Engineer: What surface does this antibody Fv cover on its target, a putative bacterial pterin-4-alpha-carbinolamine dehydratase?

The target sequence is MADKMDARQIKEALASLPGWRLNEAYTGIKGDKSPHDAIERAFDFPDFSAAWGFMNRCALEAEKGDHHPDWSNCYNQVVVRLTTHHCGGVSELDFALARRMNAFCNQR

The starting design is VH: EVQLLESGPGLVKPSQTLSLTCTVSGGSISNILYAWSWIRQHPGKGLEWIGYIYYDGDASYNPSLKSRVAMSVDTSKNQFSLTLSSVTAADTAVYYCARLGLAYLEFDIWGQGTLVTVSS VL: DIQMTQSPSSLSASVGDRVTIACRASQSISKNLNWYQQKPGKAPKLLIYAASTLQSGVPSRFSGSGSGTDFTLTISSVRPEDFATYFCQQGFTDLPTFGQGTKVDIK

Folding the sequences together gives this model.
């Protein structure tokens, strides 16, 4: 089981993870959950096909790890929020997936 | 308990290709929390990172070695491998495999190391 | 890439001494600094990650501190099993780099 990270640990780990930020008051994709920590990033692509290809790679990675993002896509933009439900905040699972997402984004 | 073990020839002739394999036991190489790395240590010297690889073959290499190094992964055997081409005596070192944590980029589990000597 | 410089290169200590090892990064790495212990003929062993967090199973006499460019590993009361070489490593970029090492010898 991945352990919940406190805000200091999250901010320290974020220093090495370009484009991601801490959201200390995330309420879930529908806005219906109690505020909790998440890490989030918006990705921009040249077009929908590139954004969708990115999301497909991320989806396969997420399914492999049984750890899925809260995310949305509008045309060339993908907005991602990562949080670990069973610990009530951010864990190393969120960082592992975020690093893979950054790597996928950089592989054109 | 997760353990890593290096295997491969201990003696390689100059200009040949060095090949090493790391076998992971007690855990899965496909665990997405980790990447898998090779690190070497020249006699009497410090540590030099060679590269790391994810379970799906996505790899990153030390720029100083990138033209000669390749890494691969075989998830069915729970192994990952290193090749280093066109070796010289300067490549003589103890080669370690190590598990890389992705939150802090820490090498939390190491193999015992294997000495590779490059000699005529 | 980020260069890591350790000081001193070597030191001698008696059992029970307080030992302090410094590590300096060529640019700010926040707290993304890890420490390793290596005994002769053995692989390195992770001691501390994120500058100050002890790895599971590491004795509490080891501690780490620092942020930015300057970091310290401290052994509060050195024991015979602590005579080894210590390495720092930055985990700030996707190009991990190590310090050159600090050898701690018995006096």
């Amino acid at each position: 089981m991945a352990d919940k990270m406190d805000a200091r640990q999250i901010k320290e780990a974020l220093a090495s993870l370009p484009g991601w930020r801490l959201n200390e008051a995330y309420t879930g994709i529908k806005g219906d959950k109690s505020p909790h920590d998440a890490i989030e990033r918006a990705f921009d692509f040249p077009d929908f096909s590139a954004a969708w290809g990115f999301m497909n790679r991320c989806a396969l990675e997420a399914e492999k790890g049984d750890h899925h993002p809260d995310w949305s896509n509008c045309y060339n933009q993908v907005v991602v929020r990562l949080t670990t439900h069973h610990c009530g905040g951010v864990s190393e699972l969120d960082f592992a997936l975020a690093r893979r997402m950054n790597a996928f984004c950089n592989q054109r | 308990e997760v353990q890593l073990l290096e295997s491969g020839p201990g003696l390689v002739k100059p200009s040949q290709t060095l090949s090493l394999t790391c076998t992971v036991s007690g855990g899965s190489i496909s665990n997405i929390l980790y990447a898998w790395s090779w690190i070497r240590q020249h006699p009497g010297k410090g540590l030099e990172w060679i590269g790391y690889i994810y379970y799906d073959g996505d790899a990153s290499y030390n720029p100083s070695l990138k033209s000669r190094v390749a890494m691969s992964v075989d998830t069915s055997k729970n192994q990952f491998s290193l090749t280093l081409s066109s070796v010289t005596a300067a490549d003589t070192a103890v080669y370690y495999c190590a598990r890389l944590g992705l939150a802090y980029l820490e090498f939390d589990i190491w193999g015992q190391g294997t000495l590779v000597t490059v000699s005529s | 890439d980020i260069q890591m410089t350790q000081s001193p290169s070597s030191l001698s200590a008696s059992v029970g001494d307080r030992v302090t090892i410094a590590c300096r990064a060529s640019q700010s790495i926040s707290k993304n600094l890890n420490w390793y212990q290596q005994k002769p003929g053995k692989a390195p062993k992770l001691l501390i990650y994120a500058a100050s967090t002890l790895q599971s199973g590491v004795p509490s006499r080891f501690s780490g501190s620092g942020s930015g460019t300057d970091f310290t590993l401290t052994i509060s009361s050195v024991r015979p099993e602590d005579f080894a070489t210590y390495f720092c490593q930055q985990g700030f970029t996707d190009l991990p780099t190590f310090g050159q090492g600090t050898k701690v010898d018995i006096k």

Analyst: It covers a mostly helical surface that mixes charged and nonpolar side chains. All structures and binding outcomes here are computed predictions, not measurements. Numbering runs sequentially along each chain, with H: and L: marking the antibody's heavy and light chains; unprefixed residues are the target's.

Engineer: How would L:proline 96 to phenylalanine change engagement with the target?

Analyst: It greatly strengthens predicted engagement, and this becomes the reference, the best design so far, on which the next trial builds. Neither side chain at this CDR-L3 position steadily touches the target, and L:Lys31 loses its salt bridge with Glu12, so the contacts don't explain the gain.

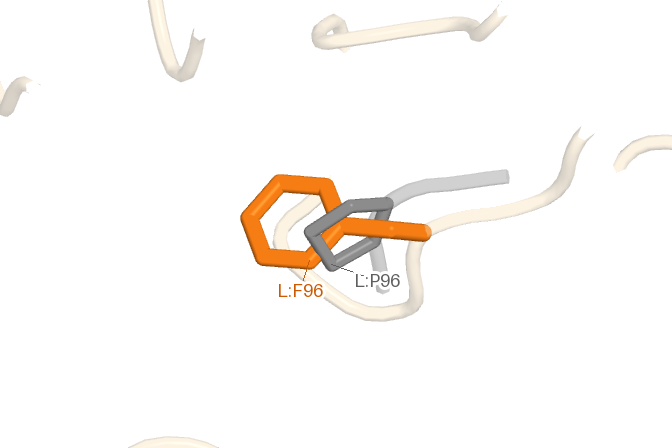
L:proline 96 to phenylalanine, old side chain gray and new orange, with no target residues (blue in close-ups) near enough to draw. Throughout, dashed lines are the polar contacts of just the one model drawn; the discussion ignores those that don't recur across predictions.

Engineer: Do H:serine 30 to alanine and H:leucine 33 to isoleucine make a weaker binder?

Analyst: Yes, a much weaker one is predicted. In the reference's CDR-H1, H:Ser30 grazes Lys64 and H:Leu33 rests against Glu92 and Leu93. The variant cannot be placed reliably. Isoleucine's branching near the backbone may spoil the fit, but either swap could be responsible.

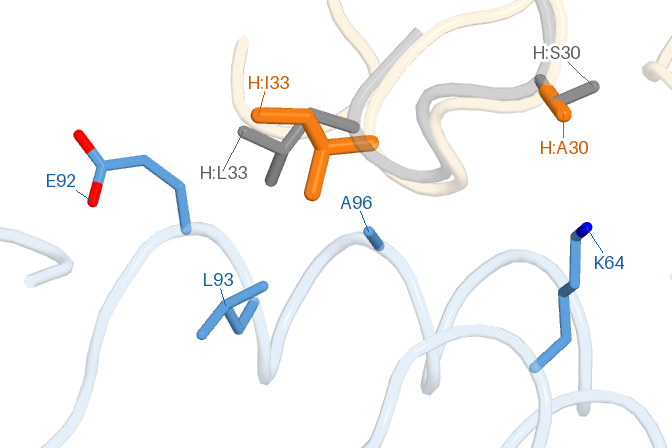
H:serine 30 to alanine and H:leucine 33 to isoleucine, with Lys64, Glu92 and Leu93.

Engineer: Where does H:aspartate 56 to tyrosine land relative to the reference?

Analyst: Far below it in predicted binding, with no dependable docked structure. H:Asp56 in CDR-H2 sits near the like-charged Glu61 but forms a salt bridge with Arg100. Losing that bridge, or adding a bulky ring, probably outweighs any relief from repulsion.

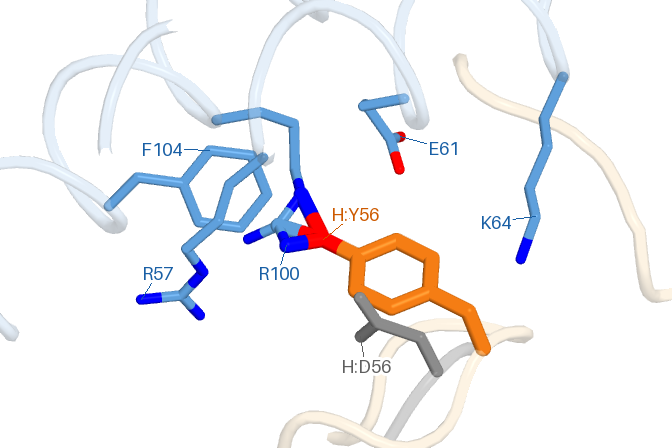
H:aspartate 56 to tyrosine, with Arg57, Glu61 and Arg100.

Engineer: Do H:leucine 102 to threonine and H:tyrosine 104 to isoleucine reduce affinity?

Analyst: Yes, predicted affinity falls sharply. In CDR-H3, H:Leu102 lies against Ala96 and Arg99, with a backbone hydrogen bond to the latter, while H:Tyr104 covers Ala13. The variant's placement is uncertain; the two smaller side chains may together cover too little surface.

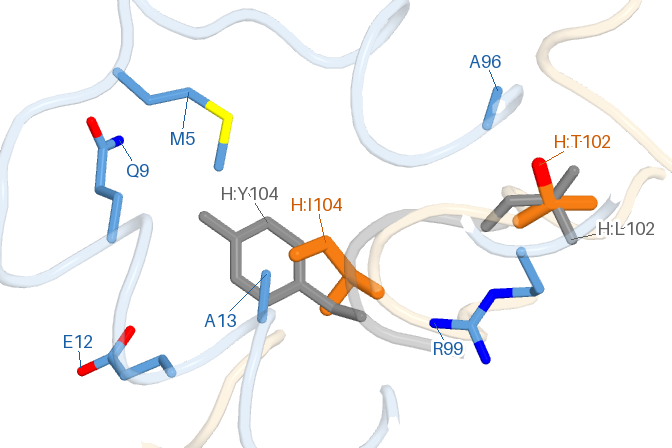
H:leucine 102 to threonine and H:tyrosine 104 to isoleucine, with Ala13, Ala96 and Arg99.

Engineer: If H:isoleucine 32 to leucine, H:alanine 103 to serine and L:asparagine 32 to leucine were the only differences, would binding remain the same?

Analyst: No, it is expected to increase, and all three enter the reference. H:Leu32 keeps the contact with Gly65 and adds Lys64. H:Ser103 only brushes the target, lacking alanine's backbone hydrogen bond to Arg99. In CDR-L1, L:Leu32 trades a hydrogen bond to Glu12's backbone for packing against Ala15 and Ser16, and L:Lys31 regains its salt bridge. Extra packing may explain the gain, though no swap is isolated.

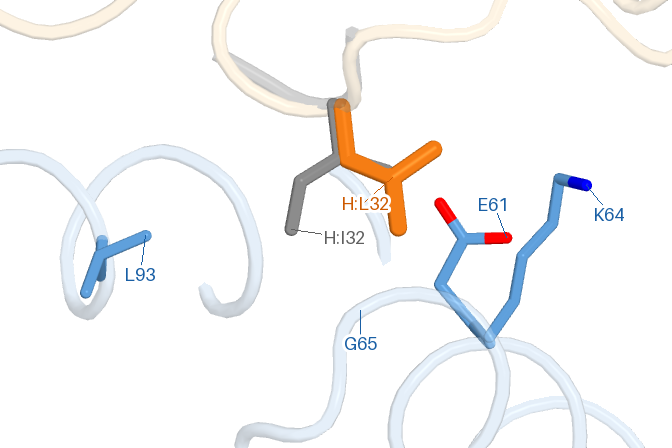
H:isoleucine 32 to leucine, with Glu61, Lys64 and Gly65.

Engineer: How would H:tyrosine 55 to lysine, H:serine 103 to glycine and L:alanine 50 to glycine change engagement?

Analyst: They greatly weaken modelled engagement, leaving no trustworthy bound arrangement. H:Tyr55 hydrogen-bonds to Glu61 and leans on it and Lys64, whereas the other two positions touch only lightly. Losing the tyrosine is a plausible cause, but the glycines could also loosen their loops.

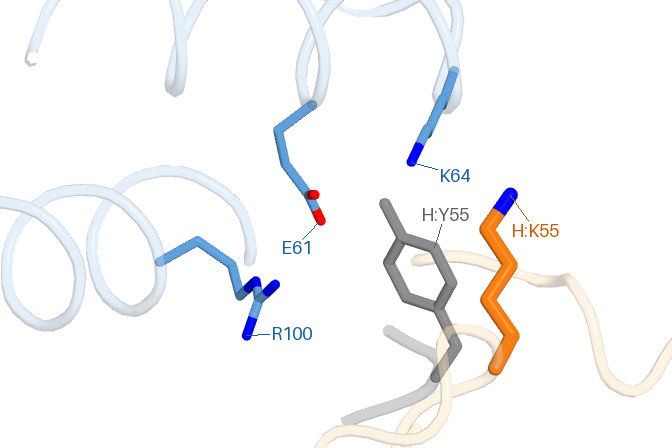
H:tyrosine 55 to lysine, with Glu61, Lys64 and Arg100.

Engineer: Do H:aspartate 58 to isoleucine and H:tyrosine 104 to phenylalanine make a weaker binder?

Analyst: No, a stronger one is predicted, and both swaps are kept. H:Ile58 gives up a salt bridge with Arg100 and a hydrogen bond to Gln107 to settle against the target's Phe104 and Gln107. H:Phe104 loses a hydrogen bond to Gln9's backbone but touches Met5 and Glu12 as well as Ala13. H:Leu32 leaves Gly65. The added nonpolar contact seems to outweigh these losses.

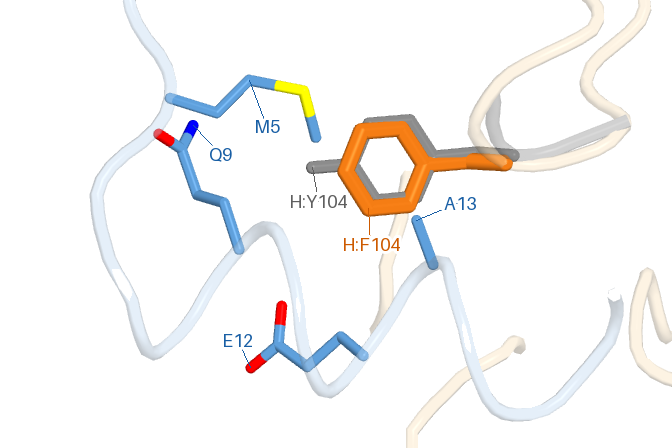
H:tyrosine 104 to phenylalanine, with Met5, Gln9, Glu12 and Ala13.

Engineer: Where does H:phenylalanine 104 to aspartate land?

Analyst: Far below the reference, by prediction, and its contacts cannot be assigned. Aspartate removes the ring covering Met5, Glu12 and Ala13, and probably brings a negative charge uncomfortably close to Glu12.

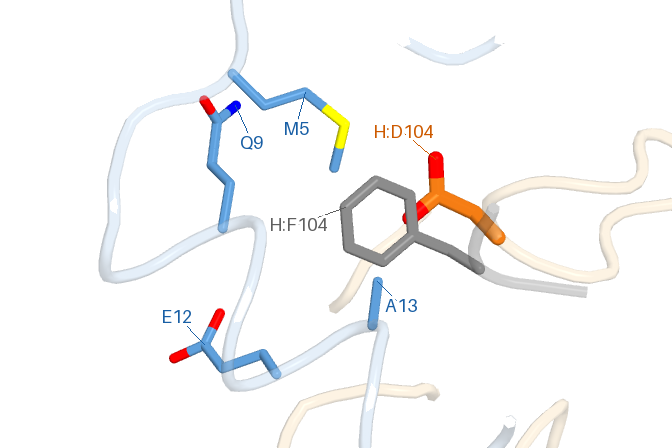
H:phenylalanine 104 to aspartate, with Met5, Glu12 and Ala13.

Engineer: Does H:tyrosine 54 to phenylalanine reduce affinity?

Analyst: No, computed affinity seems steady, so the reference stays. Either ring at this CDR-H2 position lies against Arg100, suggesting that the hydroxyl contributes little.

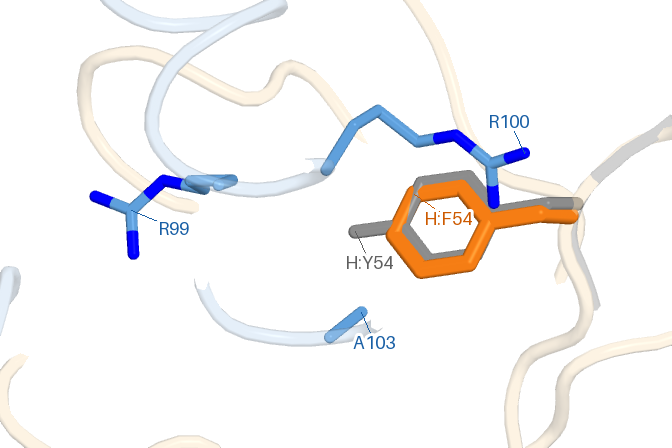
H:tyrosine 54 to phenylalanine, with Arg99, Arg100 and Ala103.

Engineer: With only H:leucine 105 to aspartate, L:leucine 32 to methionine and L:glycine 91 to histidine, would binding remain the same?

Analyst: No, it is predicted to drop steeply, and no convincing complex emerges. In the reference, H:Leu105 rests on Arg99, L:Leu32 meets Ala15 and Ser16, and L:Gly91 skims Ser16. Aspartate could pair with arginine, but it sacrifices nonpolar contact, and histidine may crowd its site. This trial cannot separate the effects.

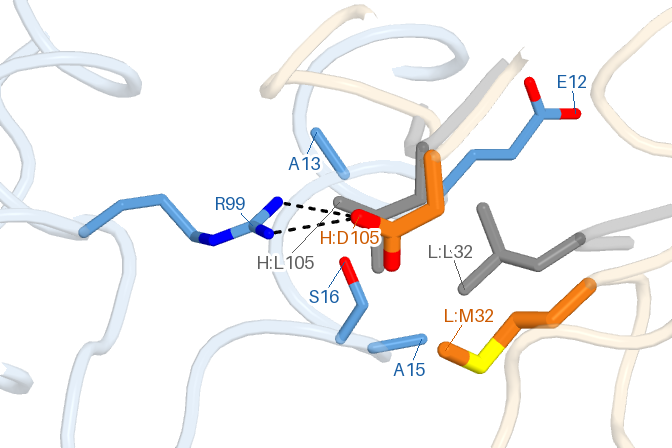
L:leucine 32 to methionine and H:leucine 105 to aspartate, with Ala15, Ser16 and Arg99.

Engineer: How would L:lysine 31 to glycine change engagement?

Analyst: It strengthens predicted engagement, giving a new reference. Where lysine leans on Glu12, glycine makes a backbone hydrogen bond to it. L:Ser30 also gains a hydrogen bond to Glu12, and L:Leu32 now presses against it. Removing the side chain apparently lets CDR-L1 close around the glutamate.

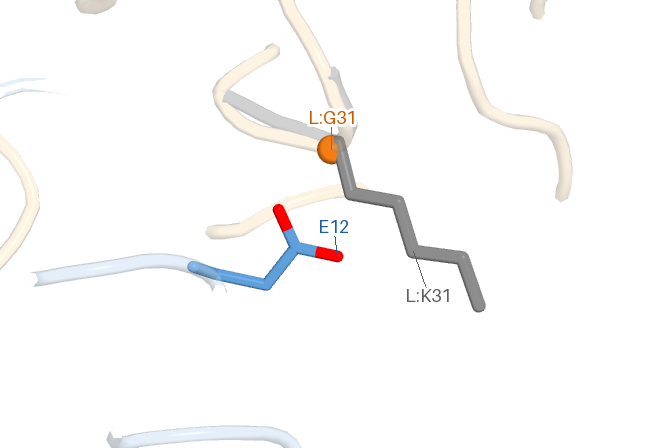
L:lysine 31 to glycine, with Glu12.

Engineer: Does H:phenylalanine 104 to tyrosine make a weaker binder?

Analyst: No, modelled binding is about unchanged, and phenylalanine stays. Both rings touch Gln9, Glu12 and Ala13, though only phenylalanine reaches Met5. This hints that H:Ile58 supplies the gain in the earlier paired trial, although the background differs.

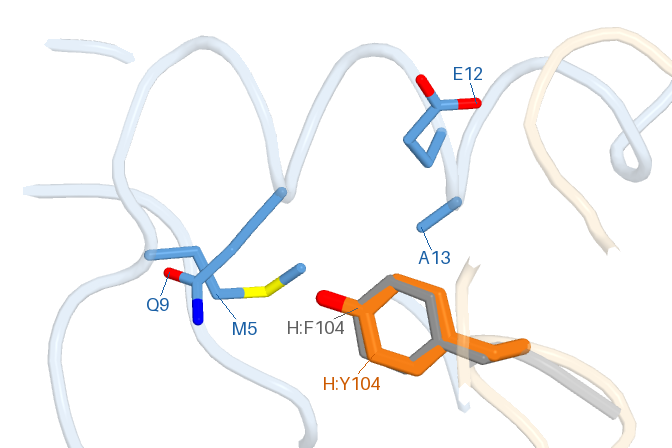
H:phenylalanine 104 to tyrosine, with Met5, Gln9, Glu12 and Ala13.

Engineer: Where does L:glycine 31 to leucine with L:threonine 53 to proline land?

Analyst: Far below the reference in predicted binding. L:Leu31 keeps the backbone hydrogen bond to Glu12 and adds packing there, while L:Pro53 in CDR-L2 loses threonine's hydrogen bond to Arg8. That loss, proline's rigidity or leucine's bulk could each contribute.

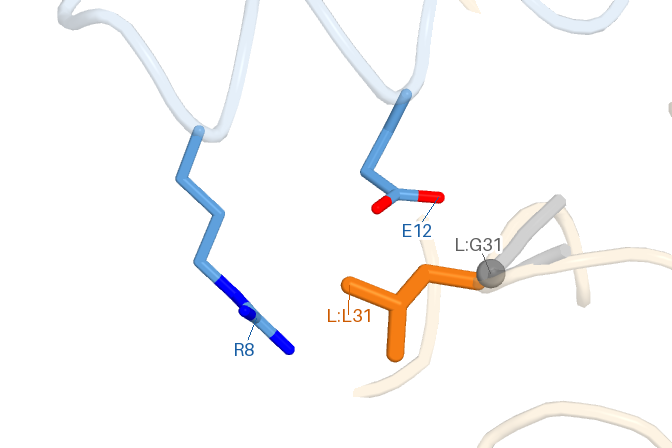
L:glycine 31 to leucine, with Arg8 and Glu12.

Engineer: Does L:glycine 31 to tyrosine reduce affinity?

Analyst: Yes, expected affinity decreases greatly. The ring lies against Glu12, but the hydrogen bonds to that residue from L:Gly31 and L:Ser30 disappear. Farther away, H:Tyr55 loses a hydrogen bond to Arg57, and H:Asp56 approaches the like-charged Glu61. Bulk here may shift the whole Fv.

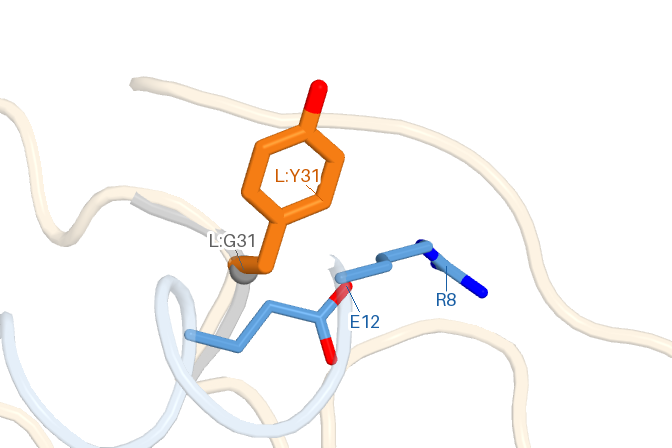
L:glycine 31 to tyrosine, with Arg8 and Glu12.

Engineer: If H:leucine 33 to phenylalanine, L:glycine 31 to tyrosine and L:leucine 32 to phenylalanine were the only differences, would binding hold?

Analyst: No, computed binding falls a long way, with no credible placement. The rings replace residues fitted against Glu92 and Leu93 on the heavy side and Glu12, Ala15 and Ser16 on the light side. The tyrosine is already damaging alone, so the phenylalanines' effects remain unclear.

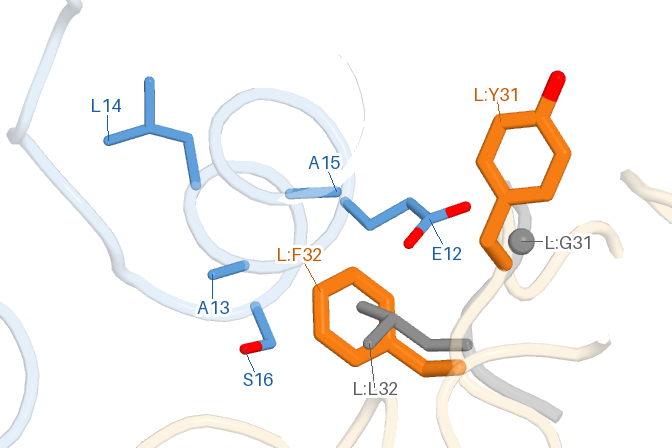
L:glycine 31 to tyrosine and L:leucine 32 to phenylalanine, with Glu12, Ala15 and Ser16.

Engineer: Which design is best overall?

Analyst: The reference established by L:lysine 31 to glycine. It carries H:Leu32, H:Ile58, H:Ser103, H:Phe104, L:Gly31, L:Leu32 and L:Phe96. Its interface is confidently modelled, and it is predicted to bind far better than the start.

Its sequence is VH: EVQLLESGPGLVKPSQTLSLTCTVSGGSISNLLYAWSWIRQHPGKGLEWIGYIYYDGIASYNPSLKSRVAMSVDTSKNQFSLTLSSVTAADTAVYYCARLGLSFLEFDIWGQGTLVTVSS VL: DIQMTQSPSSLSASVGDRVTIACRASQSISGLLNWYQQKPGKAPKLLIYAASTLQSGVPSRFSGSGSGTDFTLTISSVRPEDFATYFCQQGFTDLFTFGQGTKVDIK

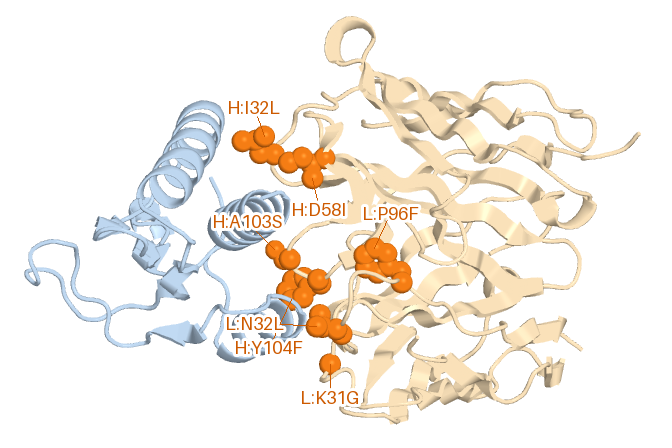
The whole final complex, target pale blue and binder pale orange, with side chains that differ from the start as orange spheres.

Engineer: What does this target want from a binder?

Analyst: The predictions favor nonpolar side chains laid along its helices: an aromatic ring at H:104 over Glu12 and Ala13 and, on evidence from combined swaps, isoleucine at H:58 and leucines at H:32, H:33, H:102, H:105 and L:32. They also favor L:Phe96, despite its lack of steady contact.

Around the charged residues, they favor H:Asp56 bridging Arg57 and Arg100, either tyrosine or phenylalanine at H:54, and glycine at L:31, where the loop hydrogen-bonds to Glu12. H:Tyr55 at Arg57 and Glu61, and L:Thr53 at Arg8, appear worth keeping for their hydrogen bonds. They argue against aspartate at H:104, tyrosine at H:56 or L:31 and, more tentatively, short polar replacements for the CDR-H3 leucines.